Fitting a helical minibinder to an EthD domain

The site on this EthD domain-containing protein from Myxococcia poses a mixed chemical problem. Aromatic and aliphatic side chains from its strands and helices form an oily surface, with acidic and basic residues nearby, so a binder has to cover the first while accommodating the second. Here a 67-residue minibinder is edited in successive designs, each made from the best design so far and compared with it. All structures and binding outcomes are computed, and none has been checked by experiment.

Target sequence: MRRSPVGAKESCMIKFVQCIRRKPGLSKQEFREHWVAYGEQVKALAEASDAIRSVLSLALAVEQNLEIMQARGTKAPYDGMAELWWERGNDVVAFLESGSGDKIIDDLRRAQEAFMDLPNCTFFFASEEE

Starting binder sequence: GVSPEELADFRRRLEARLGVPLDDSADTPEGVLSYALLHMFSRSREQAARVIADPEMRARRAEIRRQ

In silico complex, binder last:
Amino acid sequence: MRRSPVGAKESCMIKFVQCIRRKPGLSKQEFREHWVAYGEQVKALAEASDAIRSVLSLALAVEQNLEIMQARGTKAPYDGMAELWWERGNDVVAFLESGSGDKIIDDLRRAQEAFMDLPNCTFFFASEEE
Amino acid sequence: GVSPEELADFRRRLEARLGVPLDDSADTPEGVLSYALLHMFSRSREQAARVIADPEMRARRAEIRRQ
């Protein structure tokens, strides 16, 4: 099926993705408590930096996640995922220069170090393609 | 879009914040934004600056641009 060139548009935003595994020794309930608090911090970053949106997702507690892993030989599922979007032309430096920017970033870093198994997480920039 | 003057201003301010010069990846608005976001999501401002300024990575990016 051929796509019309007239309908194609270049992505105008950059996405930042965090795929997260919890620290060894954290229970699922302990992770969920950190996750709720982390969501508030991600929302604060998104609002202060004029992000387009933010989304946090928890892995469902279903056996099918492990069955998929076994059936396809993939790595174990992550415990959660966070996504943020900014426009390409966003003046994010203004946020970095703000009086509140350093505190928001420091609080975020501290939260990540408290409950994430960072060597087994993956964070990356992405562009949504049509 | 972002005018050339706006882009130069974003780049200059980010370089001042990080204390290191940015390479030609910052010649686009998405490049500047990506470096700013790298700062946000790195262990520290100092770590981000060190990664950005890494001589081996700077040399590799310069080599790629010549191709």
């Amino acid at each position: 099926m051929r796509r019309s060139p007239v309908g194609a548009k270049e992505s105008c935003m950059i996405k930042f993705v965090q795929c997260i595994r919890r620290k060894p020794g954290l229970s699922k309930q302990e992770f969920r408590e950190h996750w709720v608090a982390y969501g508030e911090q991600v929302k604060a970053l998104a609002e202060a930096s004029d992000a387009i949106r933010s989304v946090l997702s928890l892995a469902l507690a279903v056996e099918q996640n492990l069955e998929i892993m076994q059936a396809r030989g993939t790595k174990a599922p992550y415990d959660g995922m966070a996504e943020l979007w900014w426009e390409r032309g966003n003046d994010v430096v203004a946020f970095l220069e703000s009086g509140s920017g350093d505190k928001i970033i420091d609080d975020l870093r501290r939260a990540q170090e408290a409950f994430m198994d960072l060597p087994n997480c993956t964070f990356f920039f992405a562009s949504e393609e049509e | 879009g972002v005018s050339p003057e706006e882009l130069a201003d974003f780049r200059r301010r980010l370089e001042a914040r990080l204390g290191v010069p940015l390479d030609d990846s910052a010649d686009t608005p998405e490049g500047v934004l990506s470096y700013a976001l790298l700062h946000m999501f790195s262990r520290s401002r100092e770590q981000a600056a060190r990664v950005i300024a890494d001589p081996e990575m700077r040399a590799r990016r310069a080599e790629i641009r010549r191709q």

At the outset, the binder's second helix lies against the target's Ile14, Phe16, Trp86 and Phe125 and the helix bearing Val92 and Leu96. The binder's first helix faces the target's Asp91, Glu97 and Asp102.

The first design combines p.Phe41Gln and p.Arg45Thr. Phe41, in the second helix, rests on the target's Phe16, Leu45, Trp86 and Leu108, while Arg45, in the third, forms a salt bridge to target Asp102. Predicted affinity decreases sharply. No reliable bound arrangement emerges. A polar amide probably suits the oily pocket poorly, but the arginine's charge disappears at the same time.

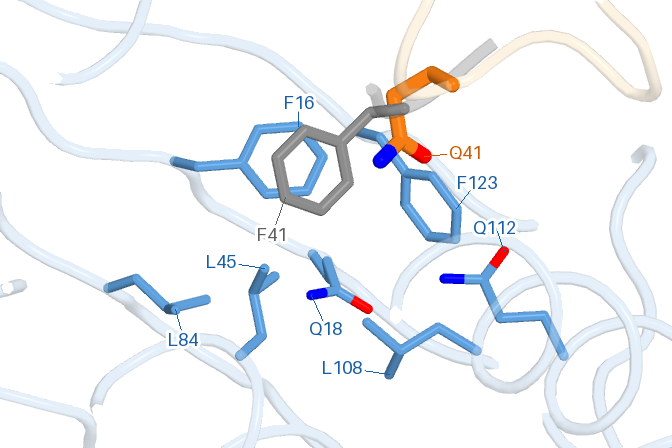
The p.Phe41Gln edit among target Phe16, Gln18, Leu45 and Leu108, with the old side chain gray, the new one orange and the target blue. Only one of the repeated predictions is pictured each time, with dashes for its possible hydrogen bonds; a bond that most other predictions lack is treated as absent in the text.

Next, p.Glu30Lys is paired with p.Ser44Pro. Glu30, in the second helix, lies against target Ile14 and Arg88, and the loop residue Ser44 grazes target Arg109. This design scores far below the starting binder. Its placement is uncertain. Lysine may be repelled by Arg88, or proline may distort the loop.

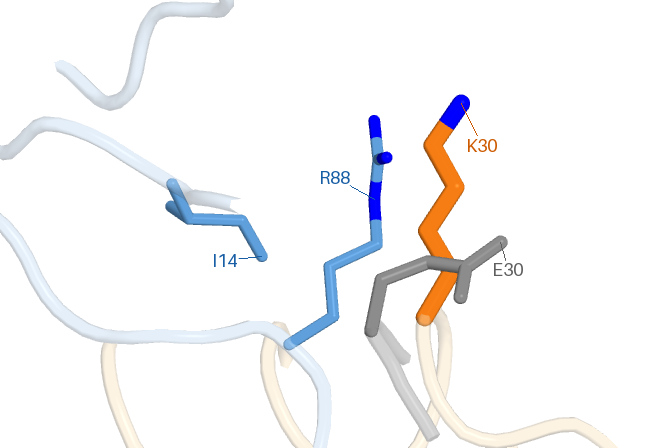
The p.Glu30Lys edit, laid onto the earlier design's pose, beside target Ile14 and Arg88.

On its own, p.Phe41Leu changes the ring that sits among target Phe16, Leu45, Trp86 and Leu108. The edit is predicted to weaken binding greatly, and the model cannot settle on a complex. Since leucine is also hydrophobic, the pocket seems to need the size or flat shape of phenylalanine as well.

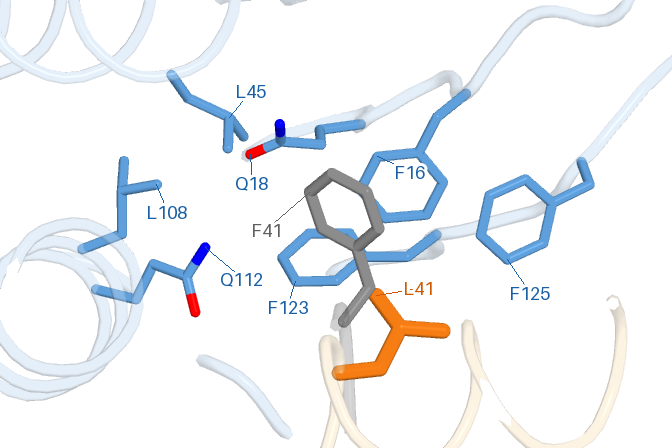
The p.Phe41Leu edit near target Phe16, Leu45, Leu108 and Phe125.

In the first helix, p.Arg13Asn comes with p.Leu14Met. Arg13 bridges to target Asp91 and Glu97 and leans on Val93, whereas Leu14 only brushes target Val93 and Leu96. Predicted affinity decreases steeply, with no trustworthy pose. Lost charge pairing or disturbed helix packing could be responsible, and the pair does not separate them.

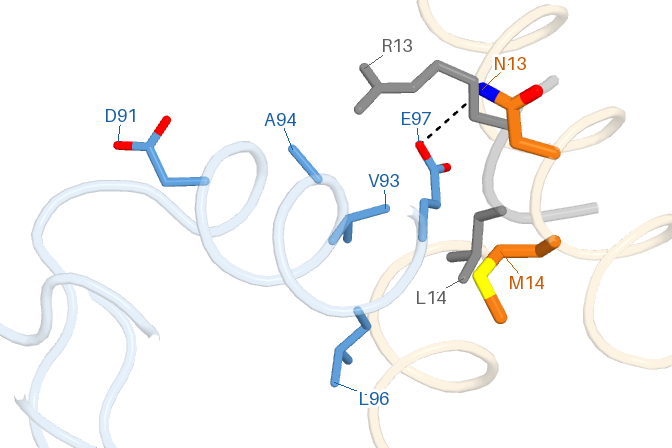
The p.Arg13Asn and p.Leu14Met edits facing target Asp91, Val93, Leu96 and Glu97.

With p.His39Tyr, the edit falls on a second-helix residue that touches target Leu96 and makes a backbone hydrogen bond to target Arg109. The design scores above the starting binder and becomes the best design so far. Tyrosine keeps both interactions and also reaches target Ile105, so the larger ring plausibly covers more nonpolar surface.

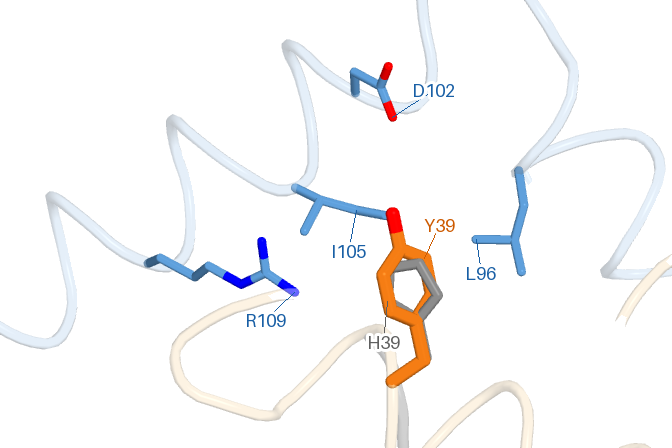
The p.His39Tyr edit with target Leu96, Asp102, Ile105 and Arg109.

On that background, p.Ser42Val alters the loop just after the second helix, where Ser42 has a backbone hydrogen bond to target Arg109. The result is a large decrease in predicted affinity. The bond survives and binder Tyr39 even gains one to target Asp102, so the contacts do not explain the loss. A branched side chain may fit this turn badly.

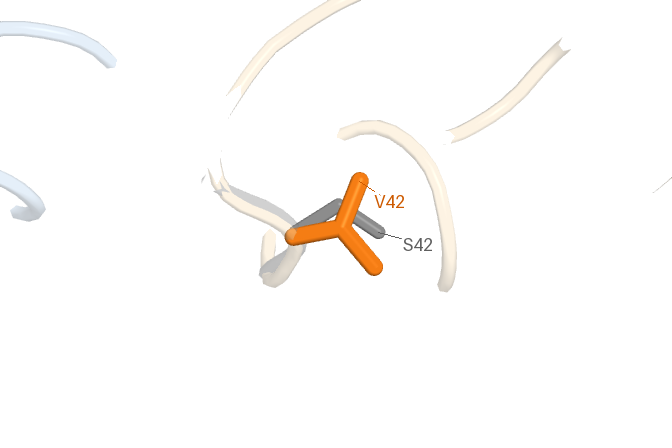
The p.Ser42Val edit, with no target residue close enough to be drawn.

The following design carries p.Phe10Trp and p.Leu37Val. Phe10, in the first helix, touches target Asp91, and Leu37, in the second, meets target Trp86 and Phe125. Together they are predicted to strengthen binding, and both are carried forward. Trp10 spreads across the target's Gly89, Asn90 and Asp91. Val37 adds target Phe16, and binder Phe41 now reaches target Gln18 and Leu84. Broader loop coverage and a reseated helix may both contribute, though neither edit can claim the gain alone.

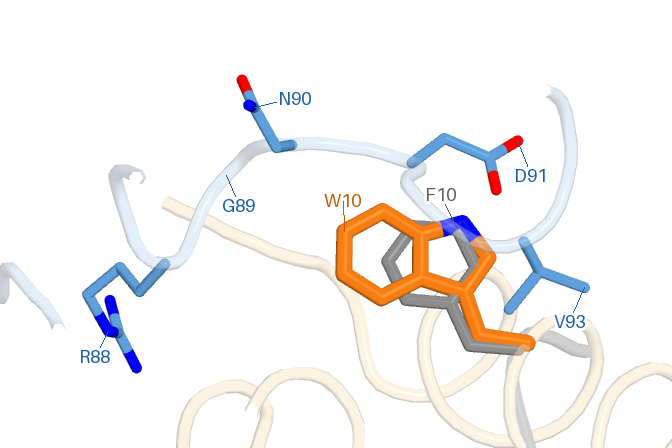
The p.Phe10Trp edit beside target Gly89, Asn90 and Asp91.

Then p.Ser44Trp puts a bulky ring at the loop position that skims target Arg109. It scores far below the best design so far and yields no dependable complex. Both this tryptophan and the earlier proline could upset a loop suited to a small, adaptable residue.

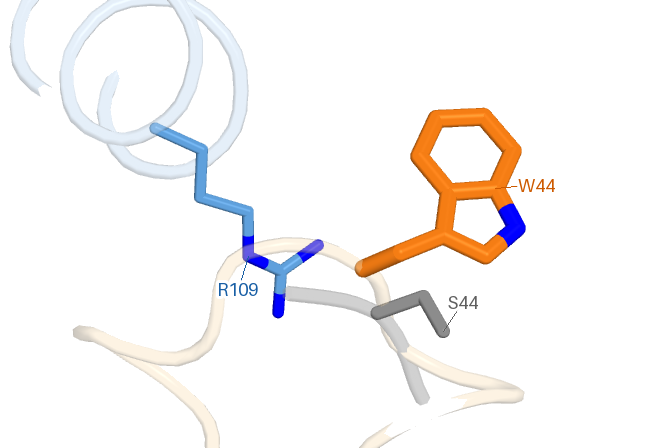
The p.Ser44Trp edit near target Arg109.

Two second-helix edits follow, p.Glu30Asn and p.Leu38Ile. Glu30 at this stage contacts target Ile14 and forms a salt bridge with Arg88, while Leu38 hardly reaches target Phe125. Predicted affinity is essentially unchanged, and neither is kept. Asn30 retains only Ile14, Ile38 settles against Phe125, and binder Met40 picks up target Trp86. Either the salt bridge matters little or the added packing offsets its loss.

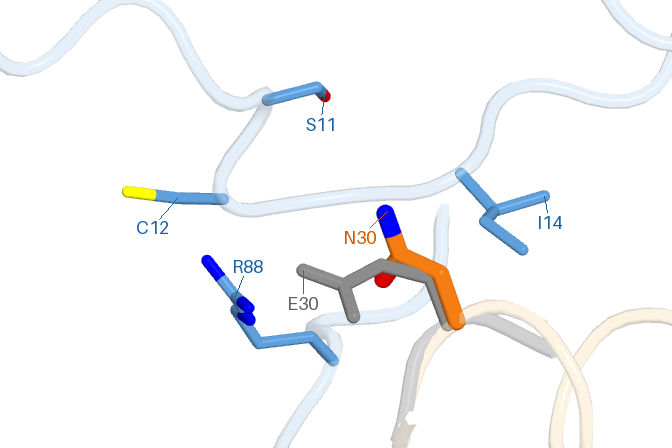
The p.Glu30Asn edit near target Ile14 and Arg88.

In the same helix, p.Ser34Ile replaces a small polar residue lying against target Phe125. Predicted affinity increases, making this the best design so far. Ile34 touches both Ile14 and Phe125 of the target, although binder Met40 loses contact with target Leu45. An aliphatic side chain probably matches these nonpolar strand residues better than a hydroxyl does.

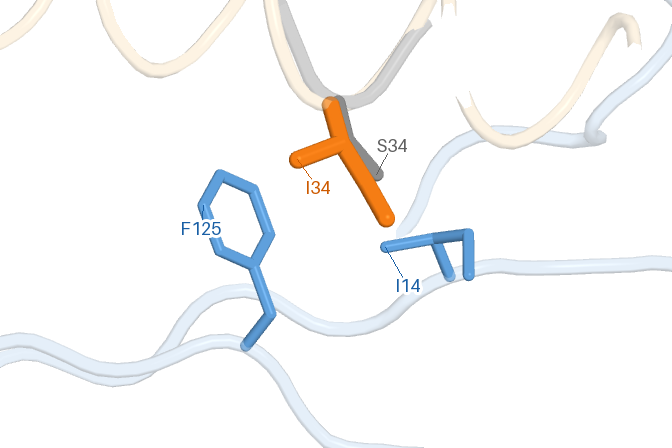
The p.Ser34Ile edit with target Ile14 and Phe125.

The pair p.Ser42Glu and p.Arg43Glu makes the loop acidic. Ser42 supplies the backbone bond to target Arg109, and Arg43 lightly touches target Arg109 and Glu113. These edits are predicted to weaken binding severely. The backbone bond again persists, and binder Met40 and Phe41 gain target Leu45 and Leu108, respectively, so the contacts offer little explanation. Repulsion from Glu113 is possible, but losing serine is what this design shares with the valine variant.

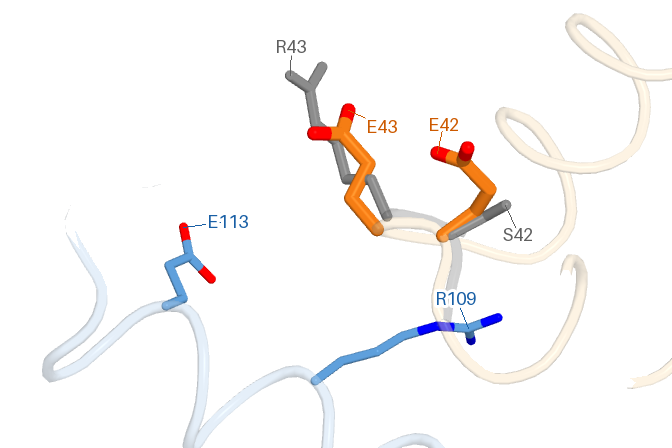
The p.Ser42Glu and p.Arg43Glu edits near target Arg109 and Glu113.

Another design joins the reversal p.Tyr39His to p.Arg43Lys. Tyr39 rests on target Leu96 and bonds through the backbone to Arg109, while Arg43 grazes target Arg109 and Glu113. It scores about level with the best design so far and is set aside. His39 keeps the bond but leaves Leu96, Lys43 behaves like arginine, and binder Met40 loses target Val92. Tyrosine's earlier advantage may therefore depend on its background, or be masked by the lysine.

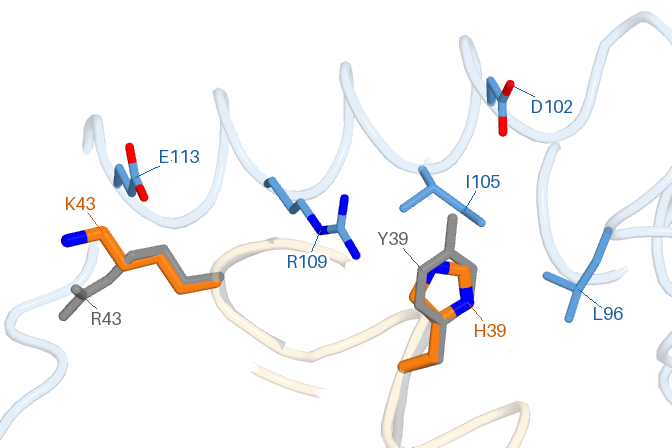
The p.Tyr39His and p.Arg43Lys edits with target Leu96, Ile105, Arg109 and Glu113.

In the fourth helix, p.Ile64Leu changes a residue with no persistent target contact. Predicted affinity holds steady, and the edit is dropped. Leucine makes no lasting contact either, as might be expected of a conservative swap outside the interface.

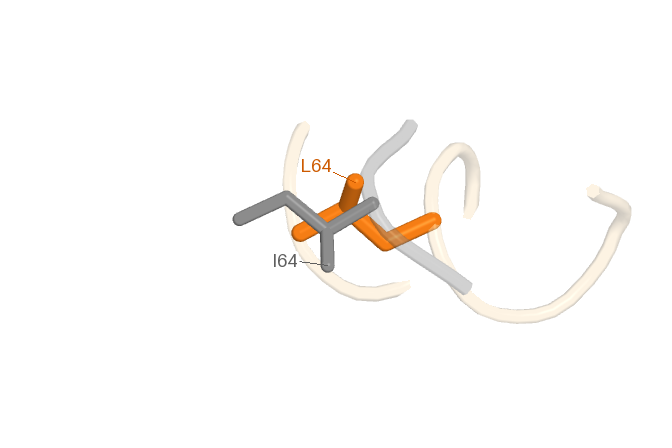
The p.Ile64Leu edit, with no target residue near enough to be drawn.

The third helix receives p.Arg45Pro and p.Gln47Asn. Arg45 by now only brushes target Asp102 and Arg109, and Gln47 has no stable contact. Binding is predicted to stay much the same, so neither is retained. Pro45 lies against Arg109, Asn47 remains uninvolved, and binder Ser42 gains a hydrogen bond to Arg109. Proline is probably tolerated because it sits at the start of the helix.

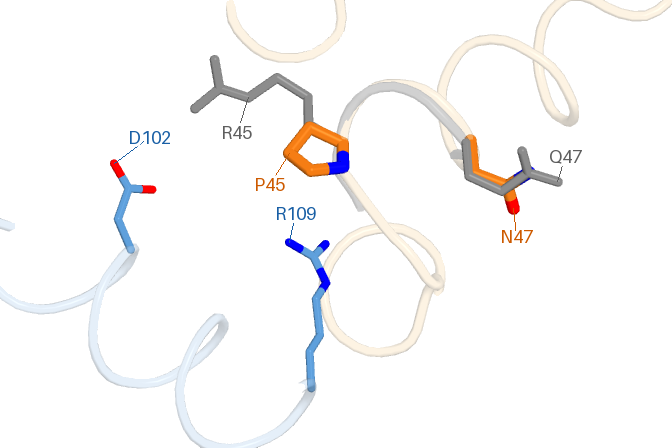
The p.Arg45Pro and p.Gln47Asn edits, with target Asp102 and Arg109.

Back in the first helix, p.Leu14Trp enlarges a residue that just reaches target Val93 and Leu96. Predicted affinity decreases greatly, and no credible pose remains. Such light contact does not explain the effect. Leucine may instead support the binder's own packing, which would also fit the earlier methionine-containing design.

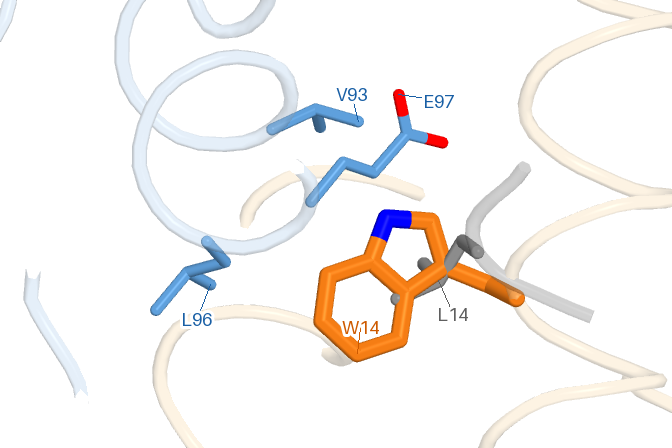
The p.Leu14Trp edit near target Val93, Leu96 and Glu97.

Taken alone, p.Arg45Pro removes the arginine that skims target Asp102 and Arg109. The design scores on a par with the best design so far, which stays in place. Proline again meets Arg109, suggesting that this background does not rely on a charge at binder position 45.

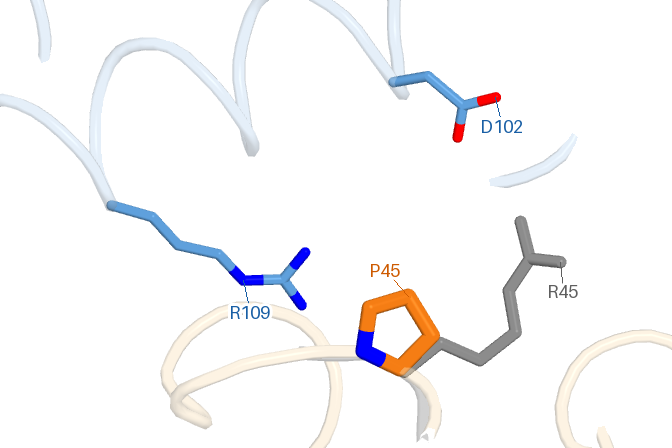
The p.Arg45Pro edit beside target Asp102 and Arg109.

Both p.Arg13Ala and p.Ile34Val shorten side chains. Arg13 pairs with target Asp91 and Glu97 and contacts Val93, while Ile34 spans target Ile14 and Phe125. Predicted affinity scarcely moves, and the edits are not adopted. Ala13 only grazes Val93 and Glu97, Val34 keeps just Phe125, and binder Met40 loses target Val92. The Arg13 salt bridges appear dispensable here, which casts doubt on lost charge as the cause of the earlier asparagine result.

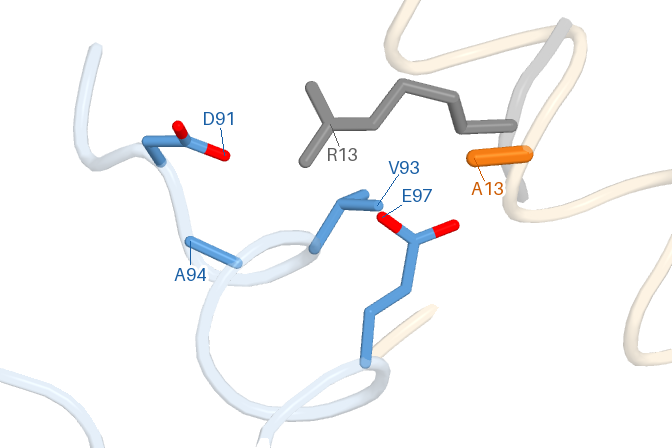
The p.Arg13Ala edit facing target Asp91, Val93 and Glu97.

With p.Arg13Gln and p.Arg17Lys, two first-helix arginines change. Arg13 bridges to target Asp91 and Glu97, while Arg17 bridges to target Asp102, rests on Leu96 and hydrogen-bonds to its backbone. No clear change in binding is predicted, so both arginines stay. Gln13 keeps only Val93, Lys17 preserves the hydrogen bond and salt bridge, and binder Arg43 pairs with target Glu113. Lysine seems able to do the polar work at position 17.

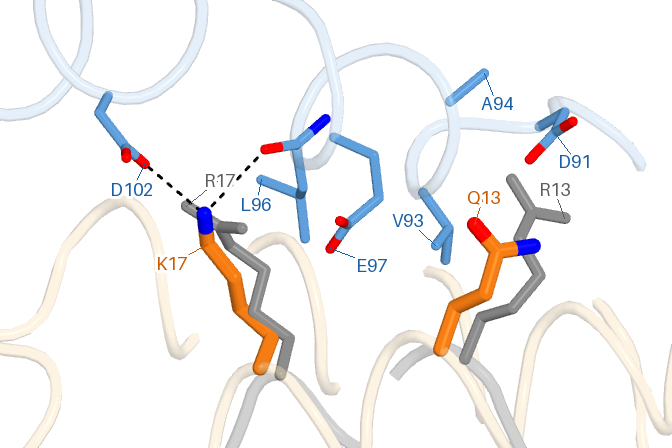
The p.Arg13Gln and p.Arg17Lys edits with target Asp91, Leu96, Glu97 and Asp102.

By itself, p.Gln47Asn shortens a third-helix residue that has no regular contact with the target. It scores about the same as the best design so far and is not kept. Asparagine likewise stays out of the interface, the probable reason for the indifference.

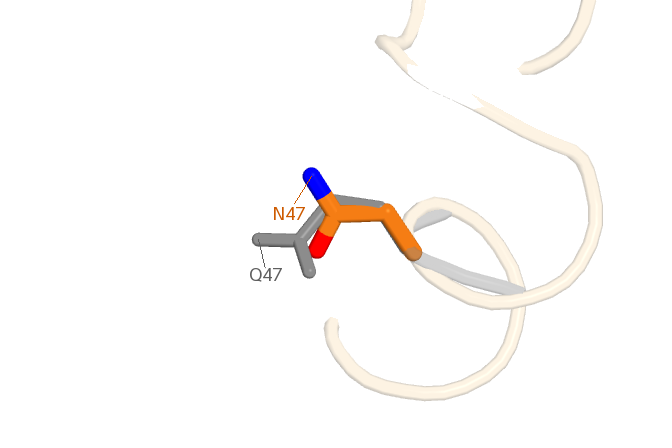
The p.Gln47Asn edit, with no target residue within drawing range.

The overall best design carries p.Phe10Trp, p.Ser34Ile, p.Leu37Val and p.His39Tyr. It scores far above the starting binder, and its interface is predicted with confidence.

Final binder sequence: GVSPEELADWRRRLEARLGVPLDDSADTPEGVLIYAVLYMFSRSREQAARVIADPEMRARRAEIRRQ

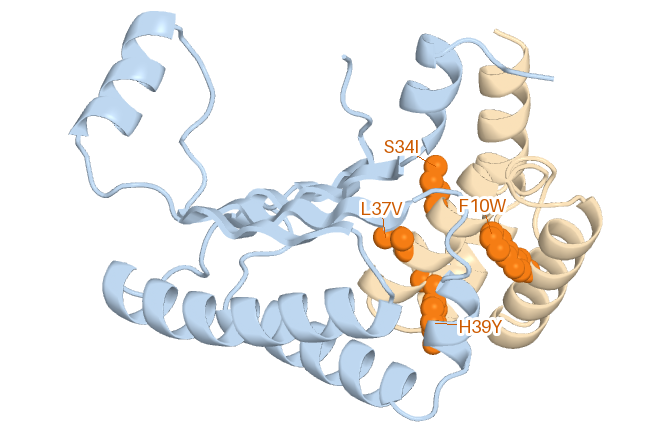
The whole final complex, with the target pale blue, the binder pale orange and side chains that differ from the start as orange spheres.

For this target, the predictions favor a nonpolar face on the binder's second helix. Phenylalanine at 41 fills the pocket of target Phe16, Gln18, Leu45 and Leu84. Aliphatic Leu33, Ile34 and Val37 cover target Ile14, Trp86 and Phe125, while Met40 and Tyr39 meet the helix around target Leu96, although tyrosine's edge over histidine is not consistent. On the first helix, tryptophan at 10, favored together with Val37, covers the target's Gly89 to Asp91 loop, and a basic residue at 17 pairs with target Asp102. The binder's charges at 13 and 45 look negotiable in the improved background.

The predictions argue against shrinking binder Phe41, replacing Ser42, or putting tryptophan at 14 or 44. Lysine at 30 and glutamate at 43 are suspect, though each appears only alongside another edit. The favored binder extends its nonpolar packing while keeping Leu14 and the serines of the loop that faces target Arg109.